Scientist: A loop proline, right beside the only cysteine, marks this site on a TusA family sulfurtransferase from Candidatus Acidulodesulfobacterales.

The target is: MAEEKDLENEKPDEILDVVGEVCPNTELMAEKKLSKMKVGQVLEVYTDHEAAIENSFPSMLNKLKYPYYVIKTGPRKYTLKIRKTS

The starting minibinder, of 93 residues, is: DRRRRRENRFYLFRSEEEEEEYIRQWGKGFLRDVRELARERGIGEGELERFAEEHIERTARRMERMADDEEEEYFYERRMKILRRIVRKAINN

The two are predicted to dock like this:
């Protein structure tokens, strides 16, 4: 989606560091954070868990219909940007 | 505006069936992690169920500590119950 590309450079409203966390803690922590955010806000997530990037986050975010963008910043270093749209 | 107090509730899904499908994906990630860790530590297939149960228990305790109130605690407890069922079925079959 076009909004996904806009996320790459957008300043986040909230930051969540889940480096070192595994399923389902990564998703649960993100879900709780998103549930308390306002519609329109951007969450920036840091993770080193490839399964979260490949499976868990896409599964959650696609069901929520939240646009997201993944940035690989190094070996096993990922930044995930999410817009809360509802 | 007092609507912000309602934001303590997790209303991500419209039905229990939709929520269970989502938690099934947790089960996939969980099993991948458990098997990977077991391999790294030399834990054999015969000990995998016990190793998985220990990880499930650690996850449940973390969820309990994350709950802000009794409503969230009940919500997490229900999700953990579903996860346990899915993982146990997958390991035993």

Colleague: Every structure and effect here comes from computation, with nothing measured by experiment.

Scientist: In the binder's opening loop, Glu7 has no steady contact with the target. Is E7F harmful or helpful to the complex?

Colleague: Neither; it is predicted to be roughly neutral. Phenylalanine finds no partner either, probably because the position is out of reach. The starting design remains the parent sequence, which changes only when a mutant improves on it.

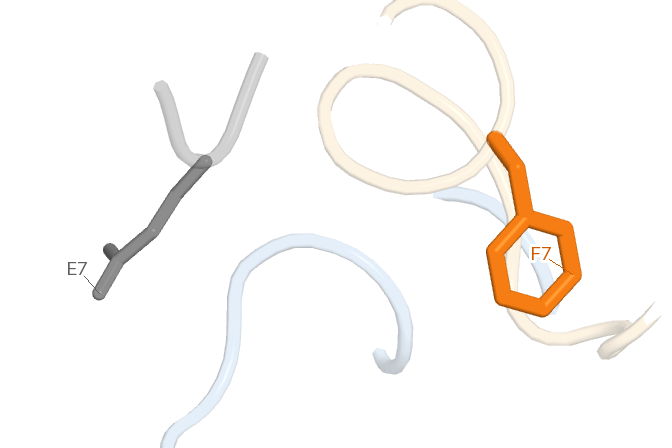
E7F, with the old binder laid onto the new pose, the old side chain gray and the new orange; target residues, blue in close-ups, are too distant to be drawn. The close-ups each come from a single predicted structure, whose polar contacts are dashed; the text goes by what most predictions agree on, which may be fewer bonds.

Scientist: Binder Leu83, in helix 3, rests against that proline, target Pro24. Is L83W a weaker or stronger partner?

Colleague: Apparently neither, by prediction. Tryptophan still meets Pro24, but the pose shifts, and binder Leu37 reaches target His49 while binder Tyr76 leaves target Leu28. The extra bulk seems merely to trade contacts, so leucine stays.

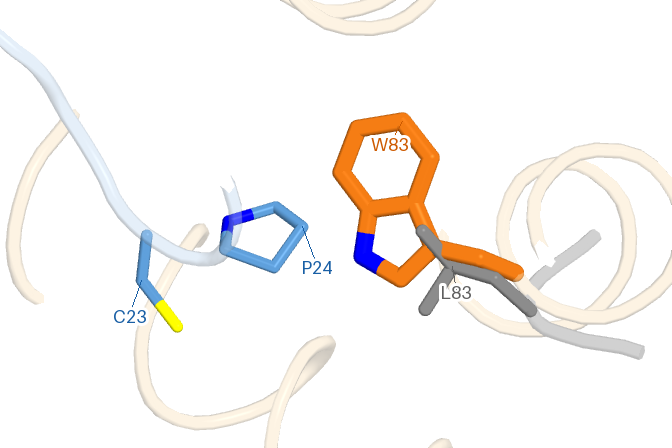
L83W beside target Cys23 and Pro24.

Scientist: In the same helix, Arg79 forms a salt bridge with target Glu31. Does R79D bind more tightly than the parent sequence?

Colleague: No; predicted binding is weaker. The mutant has no reliable placement on the target, so its contacts are uncertain. Putting a negative charge opposite Glu31 plausibly turns attraction into repulsion.

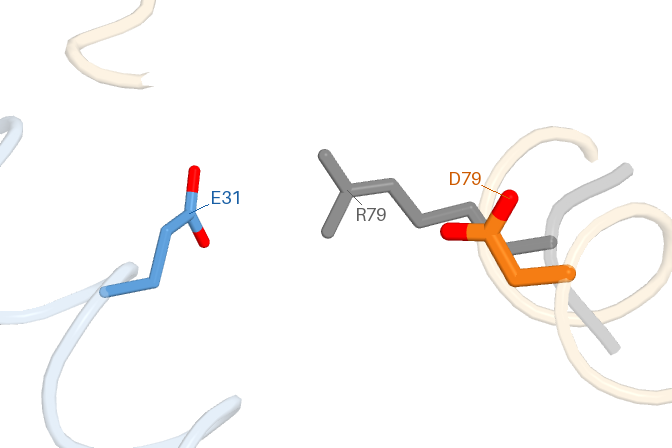
R79D with target Glu31.

Scientist: Gln25, in binder helix 1, makes no lasting target contact. Does Q25I help or harm?

Colleague: The computed effect is about neutral. Isoleucine leans against target Ser59, but that seems to add too little to matter, and glutamine stays.

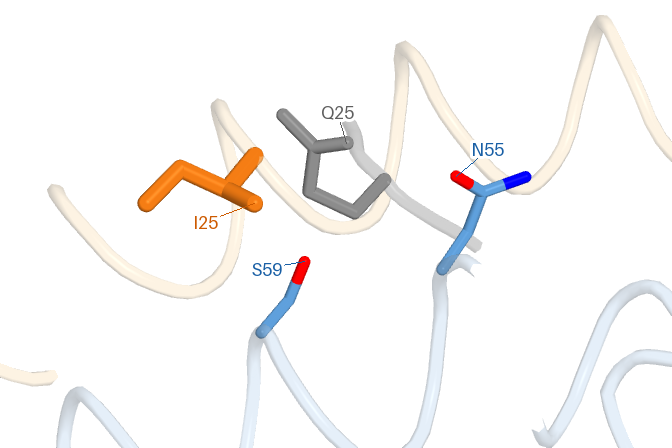
Q25I near target Asn55 and Ser59.

Scientist: Met80, in binder helix 3, also lacks a steady partner. Is M80F a weaker or stronger binder?

Colleague: Stronger, the prediction suggests. The ring settles against target Pro24 and Leu28, and binder Met63 gains target Met29. A rigid aromatic side chain probably covers this nonpolar patch better than flexible methionine. M80F joins the parent sequence.

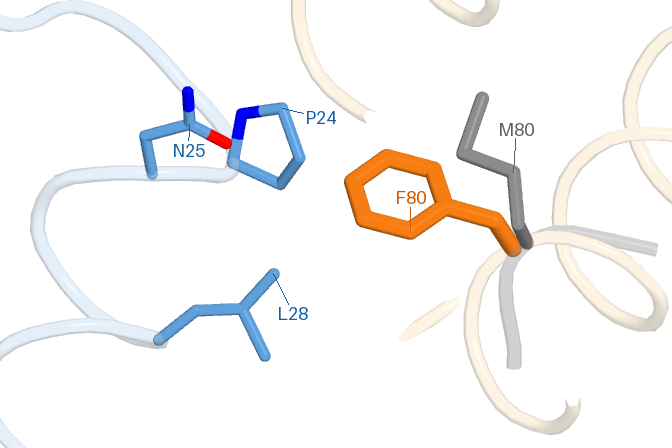
M80F with target Pro24, Asn25 and Leu28.

Scientist: Binder loop residue Arg9 has a backbone hydrogen bond with target Ser35 and sits near the like charge of target Lys36. Does R9K bind more tightly?

Colleague: No, modelled binding is essentially unchanged, and arginine stays. Lysine only grazes Ser35, but it is still long and positive, which may explain why it serves about as well.

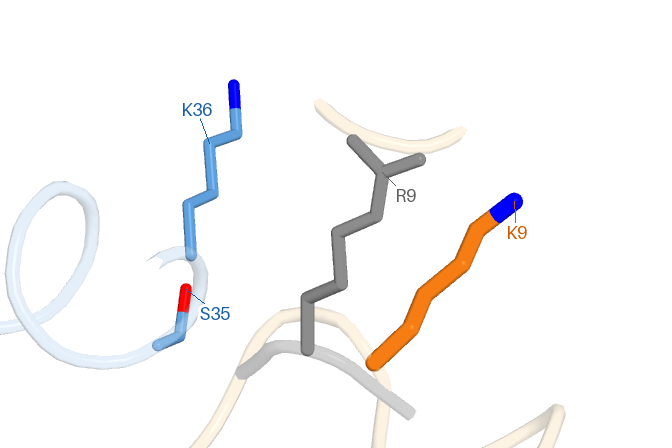
R9K near target Ser35 and Lys36.

Scientist: Tyr22, in binder helix 1, lies against target Met60 and Lys63. Is Y22V harmful or helpful?

Colleague: Helpful, by prediction, so it is carried forward. Valine keeps both partners, while binder Phe10, Phe13 and Gln25 gain target Lys36, Met60 and Ser59, respectively. Some contacts go, including a hydrogen bond from binder Trp26 to target Glu27. A smaller nonpolar side chain may let its neighbours sit closer to the target helix.

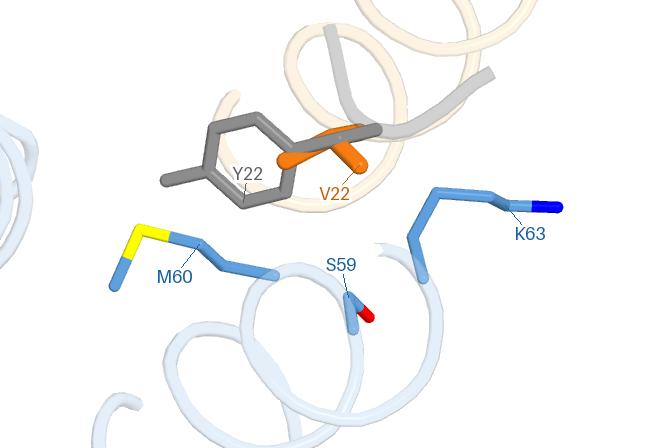
Y22V with target Ser59, Met60 and Lys63, the old binder overlaid on the new pose.

Scientist: Binder loop residue Phe10 now touches target Lys32 and Lys36. Is F10Y a weaker or stronger partner?

Colleague: Weaker, as modelled. Tyrosine only brushes target Glu31, the pose shifts, and binder Phe13 loses target Met60 and Lys63. The added hydroxyl may be hard to accommodate where the ring lies along the lysines.

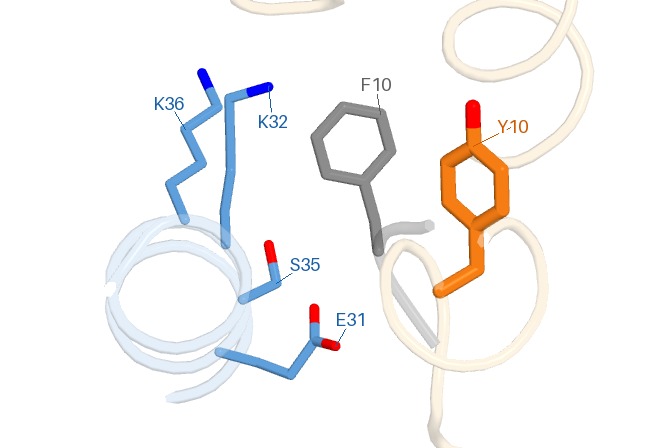
F10Y among target Glu31, Lys32, Ser35 and Lys36.

Scientist: In that same loop, Leu12 nestles against target Glu31, Ser35 and Leu64. Does L12K bind more tightly than the parent sequence?

Colleague: No; binding is predicted to be far weaker. Lysine holds no steady contact, the binder moves, and its Phe13 again leaves target Met60 and Lys63. Despite the nearby glutamate, this spot seems to need a nonpolar side chain, presumably because burying a charge is costly.

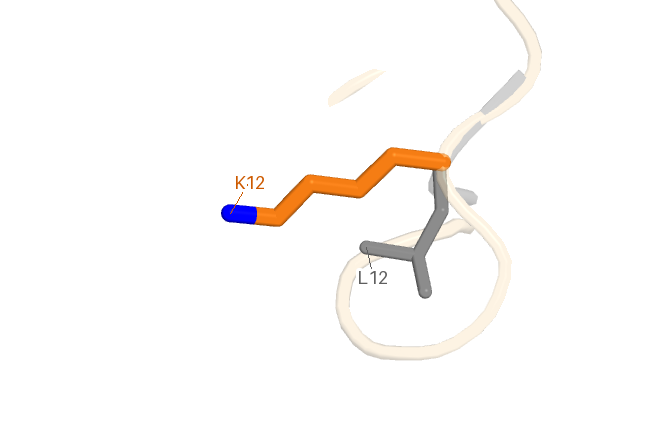
L12K, the old binder overlaid on the new pose, with no target residue near enough to draw.

Scientist: Back in binder helix 3, Phe80 covers target Pro24 and Leu28. Does F80Y harm or help the complex?

Colleague: Neither, by prediction. Tyrosine keeps Pro24 and hydrogen bonds to target Asn25, but gives up Leu28, and binder Met66 loses its backbone hydrogen bond with target Lys32. Gains and losses may cancel, and phenylalanine stays.

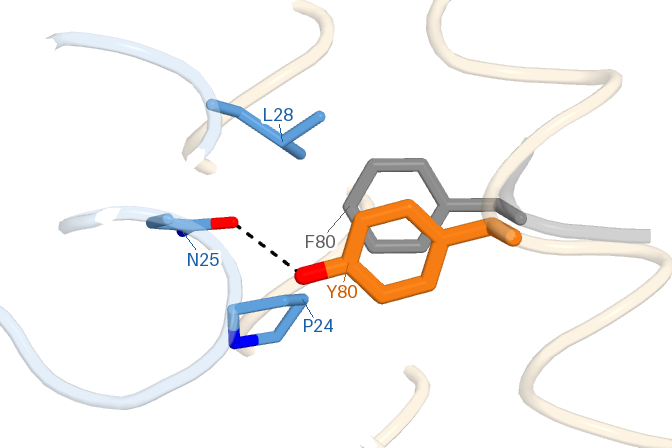
F80Y with target Pro24, Asn25 and Leu28.

Scientist: The binder's Val22 sits against target Met60 and Lys63. Is the V22E mutant weaker or stronger?

Colleague: Much weaker, the prediction indicates. Glutamate finds no lasting partner, even with Lys63 on offer. The pose shifts, and binder Phe13 loses Met60. A carboxylate probably cannot make up for shedding its water against this largely nonpolar surface.

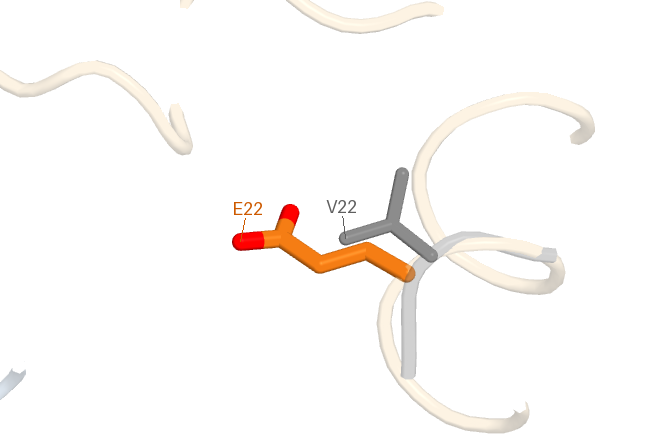
V22E, the old binder overlaid on the new pose, with no target residue close enough to show.

Scientist: In the current parent sequence, loop residue Arg9 only skims target Ser35. Does R9M tighten binding?

Colleague: No; computed binding is far weaker. Methionine lies against target Glu31 and Lys32, but in a shifted pose where binder Leu12 loses target Ser35 and Leu64. Since lysine is tolerated, a positive or simply water-loving residue may help keep this loop in place. Arginine's faint contact does not itself explain so large a loss.

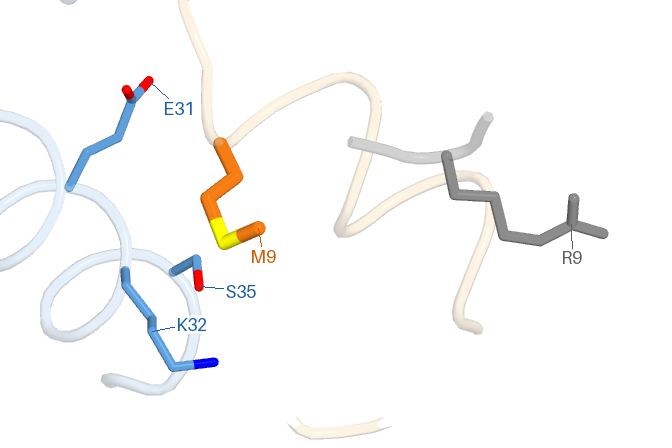
R9M with target Glu31, Lys32 and Ser35, the old binder overlaid on the new pose.

Scientist: Tyr11, also in that binder loop, makes only glancing contact with target Glu31. Is Y11S harmful or helpful?

Colleague: It is predicted to help, and it enters the parent sequence. Serine hardly touches Glu31 either, but binder Leu12 gains a backbone hydrogen bond with it. Binder Arg62 also settles against target Glu21, while binder Phe10 loses target Lys36. The benefit looks indirect, perhaps from a smaller side chain letting the loop adjust.

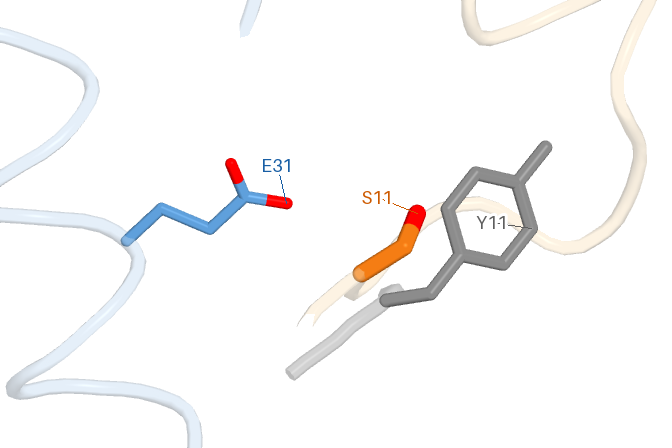
Y11S beside target Glu31.

Scientist: Binder Val22 now meets target Ser59, Met60 and Lys63. With Ser11 in the binder, is the reversal V22Y a weaker or stronger partner?

Colleague: Weaker, it appears from the model. Tyrosine keeps only Met60. Binder Trp26 regains its hydrogen bond to target Glu27, but binder Leu12 loses its backbone bond with target Glu31, and binder Phe13 comes off Met60. Again, the large ring seems to hold its neighbours away, so valine stays.

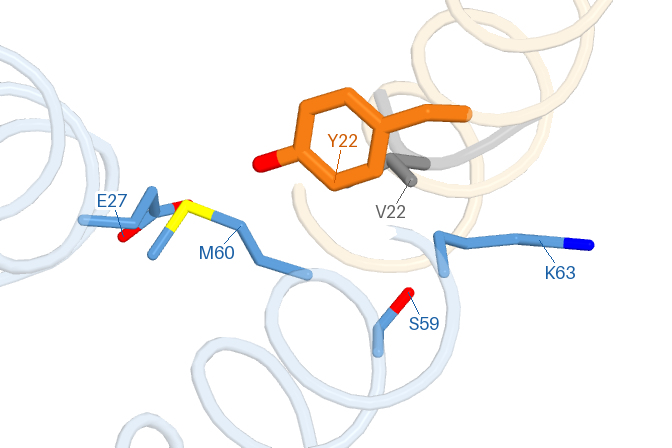
V22Y with target Glu27, Ser59, Met60 and Lys63.

Scientist: Trp26, in binder helix 1, spans target Pro24, Glu27, Leu28, Ser56 and Met60, and hydrogen bonds to the Ser56 backbone. Does W26F bind more tightly?

Colleague: No; binding is expected to weaken. Phenylalanine retains much of the packing but loses Leu28 and the hydrogen bond. It lacks both the reach and the ring NH of tryptophan, and either could account for the drop.

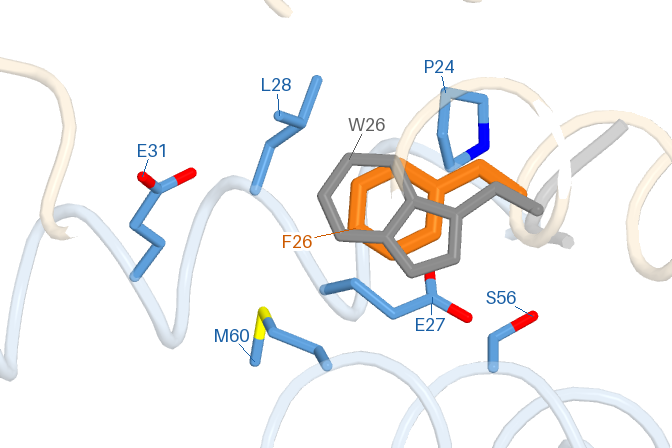
W26F among target Pro24, Glu27, Leu28, Glu31, Ser56 and Met60.

Scientist: Starting from the same tryptophan and its contacts, does W26I help or harm?

Colleague: It harms the predicted complex. Isoleucine reaches only target Pro24 and Glu27. The binder's Phe10 and Phe13 pick up other contacts, but these apparently cannot replace a broad ring bridging to target Ser56 and Met60. Tryptophan stays.

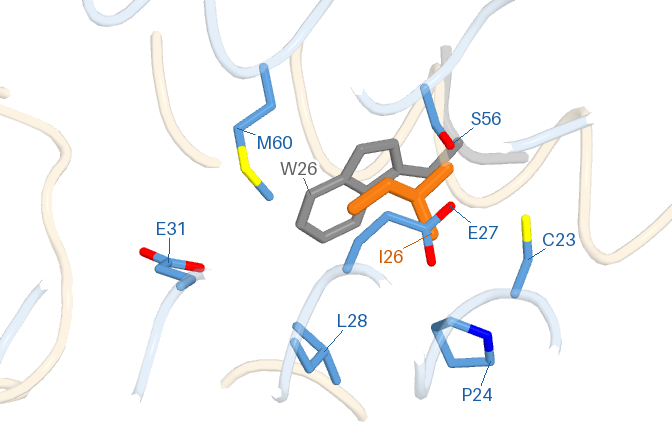
W26I with target residues including Pro24, Glu27, Leu28, Ser56 and Met60.

Scientist: Thr59, in binder helix 2, has a backbone hydrogen bond with target Asn25. Is T59N a weaker or stronger partner?

Colleague: Apparently neither, as computed, so threonine remains. Asparagine keeps that bond and adds packing against Asn25, while binder Met66 and Glu72 each lose an interaction with target Lys32. It looks like an even exchange.

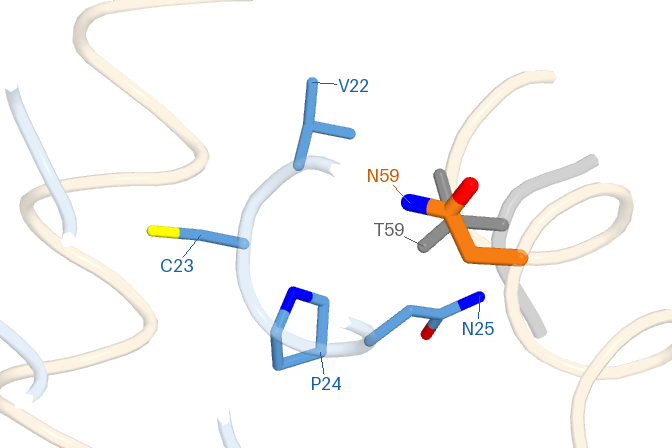
T59N near target Val22, Cys23, Pro24 and Asn25.

Scientist: Binder Gln25 now has a backbone hydrogen bond with target Asn55 and rests on target Ser59. Does Q25E bind more tightly than the parent sequence?

Colleague: No, predicted binding is essentially unchanged, and the mutation is not kept. Glutamate has a similar shape and makes the same contacts, which seem not to depend on charge.

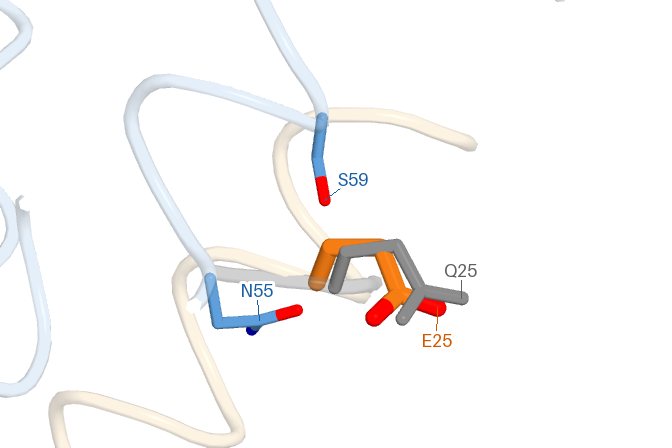
Q25E near target Asn55 and Ser59.

Scientist: Which design comes out best overall?

Colleague: The one carrying M80F, Y22V and Y11S. It is predicted to be far better than the start, with a confidently modelled interface.

Its sequence is: DRRRRRENRFSLFRSEEEEEEVIRQWGKGFLRDVRELARERGIGEGELERFAEEHIERTARRMERMADDEEEEYFYERRFKILRRIVRKAINN

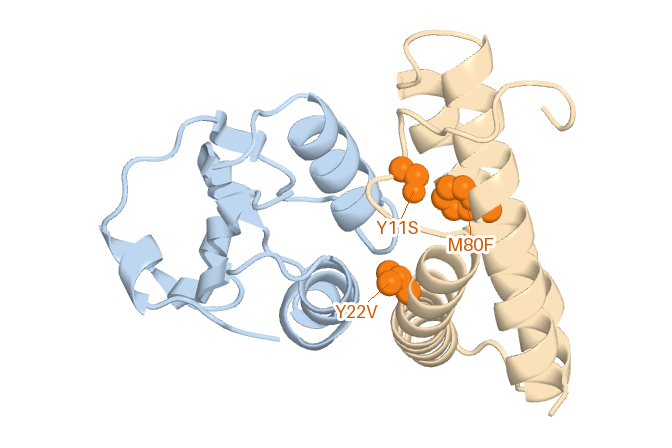
The whole final complex, with the target pale blue, the binder pale orange and the side chains that differ from the start as orange spheres.

Scientist: What does this target want from a binder?

Colleague: The predictions favor nonpolar cover for target Pro24 and Leu28, with an aromatic ring at binder position 80 and tryptophan at 26, which also reaches target Met60 and the Ser56 backbone. Along the target helix bearing Met60, Lys63 and Leu64, they favor compact valine at binder position 22, alongside the binder's Leu12 and Phe13. That binder loop does best with phenylalanine at 10, small serine at 11 and arginine or lysine at 9.

Around this core, the modelled charges are complementary. Binder Arg79 pairs with target Glu31, and although no mutant tests them, binder Arg32 and Arg62 meet target Glu54 and Glu21, while acidic binder residues meet target Lys32, Lys36 and Lys63.

On the binder, the predictions argue against lysine at 12, glutamate or bulky tyrosine at 22, a smaller side chain at 26 and a reversed charge at 79. They also disfavor methionine at 9 and tyrosine at 10, both of which come with a shifted pose and lost loop contacts.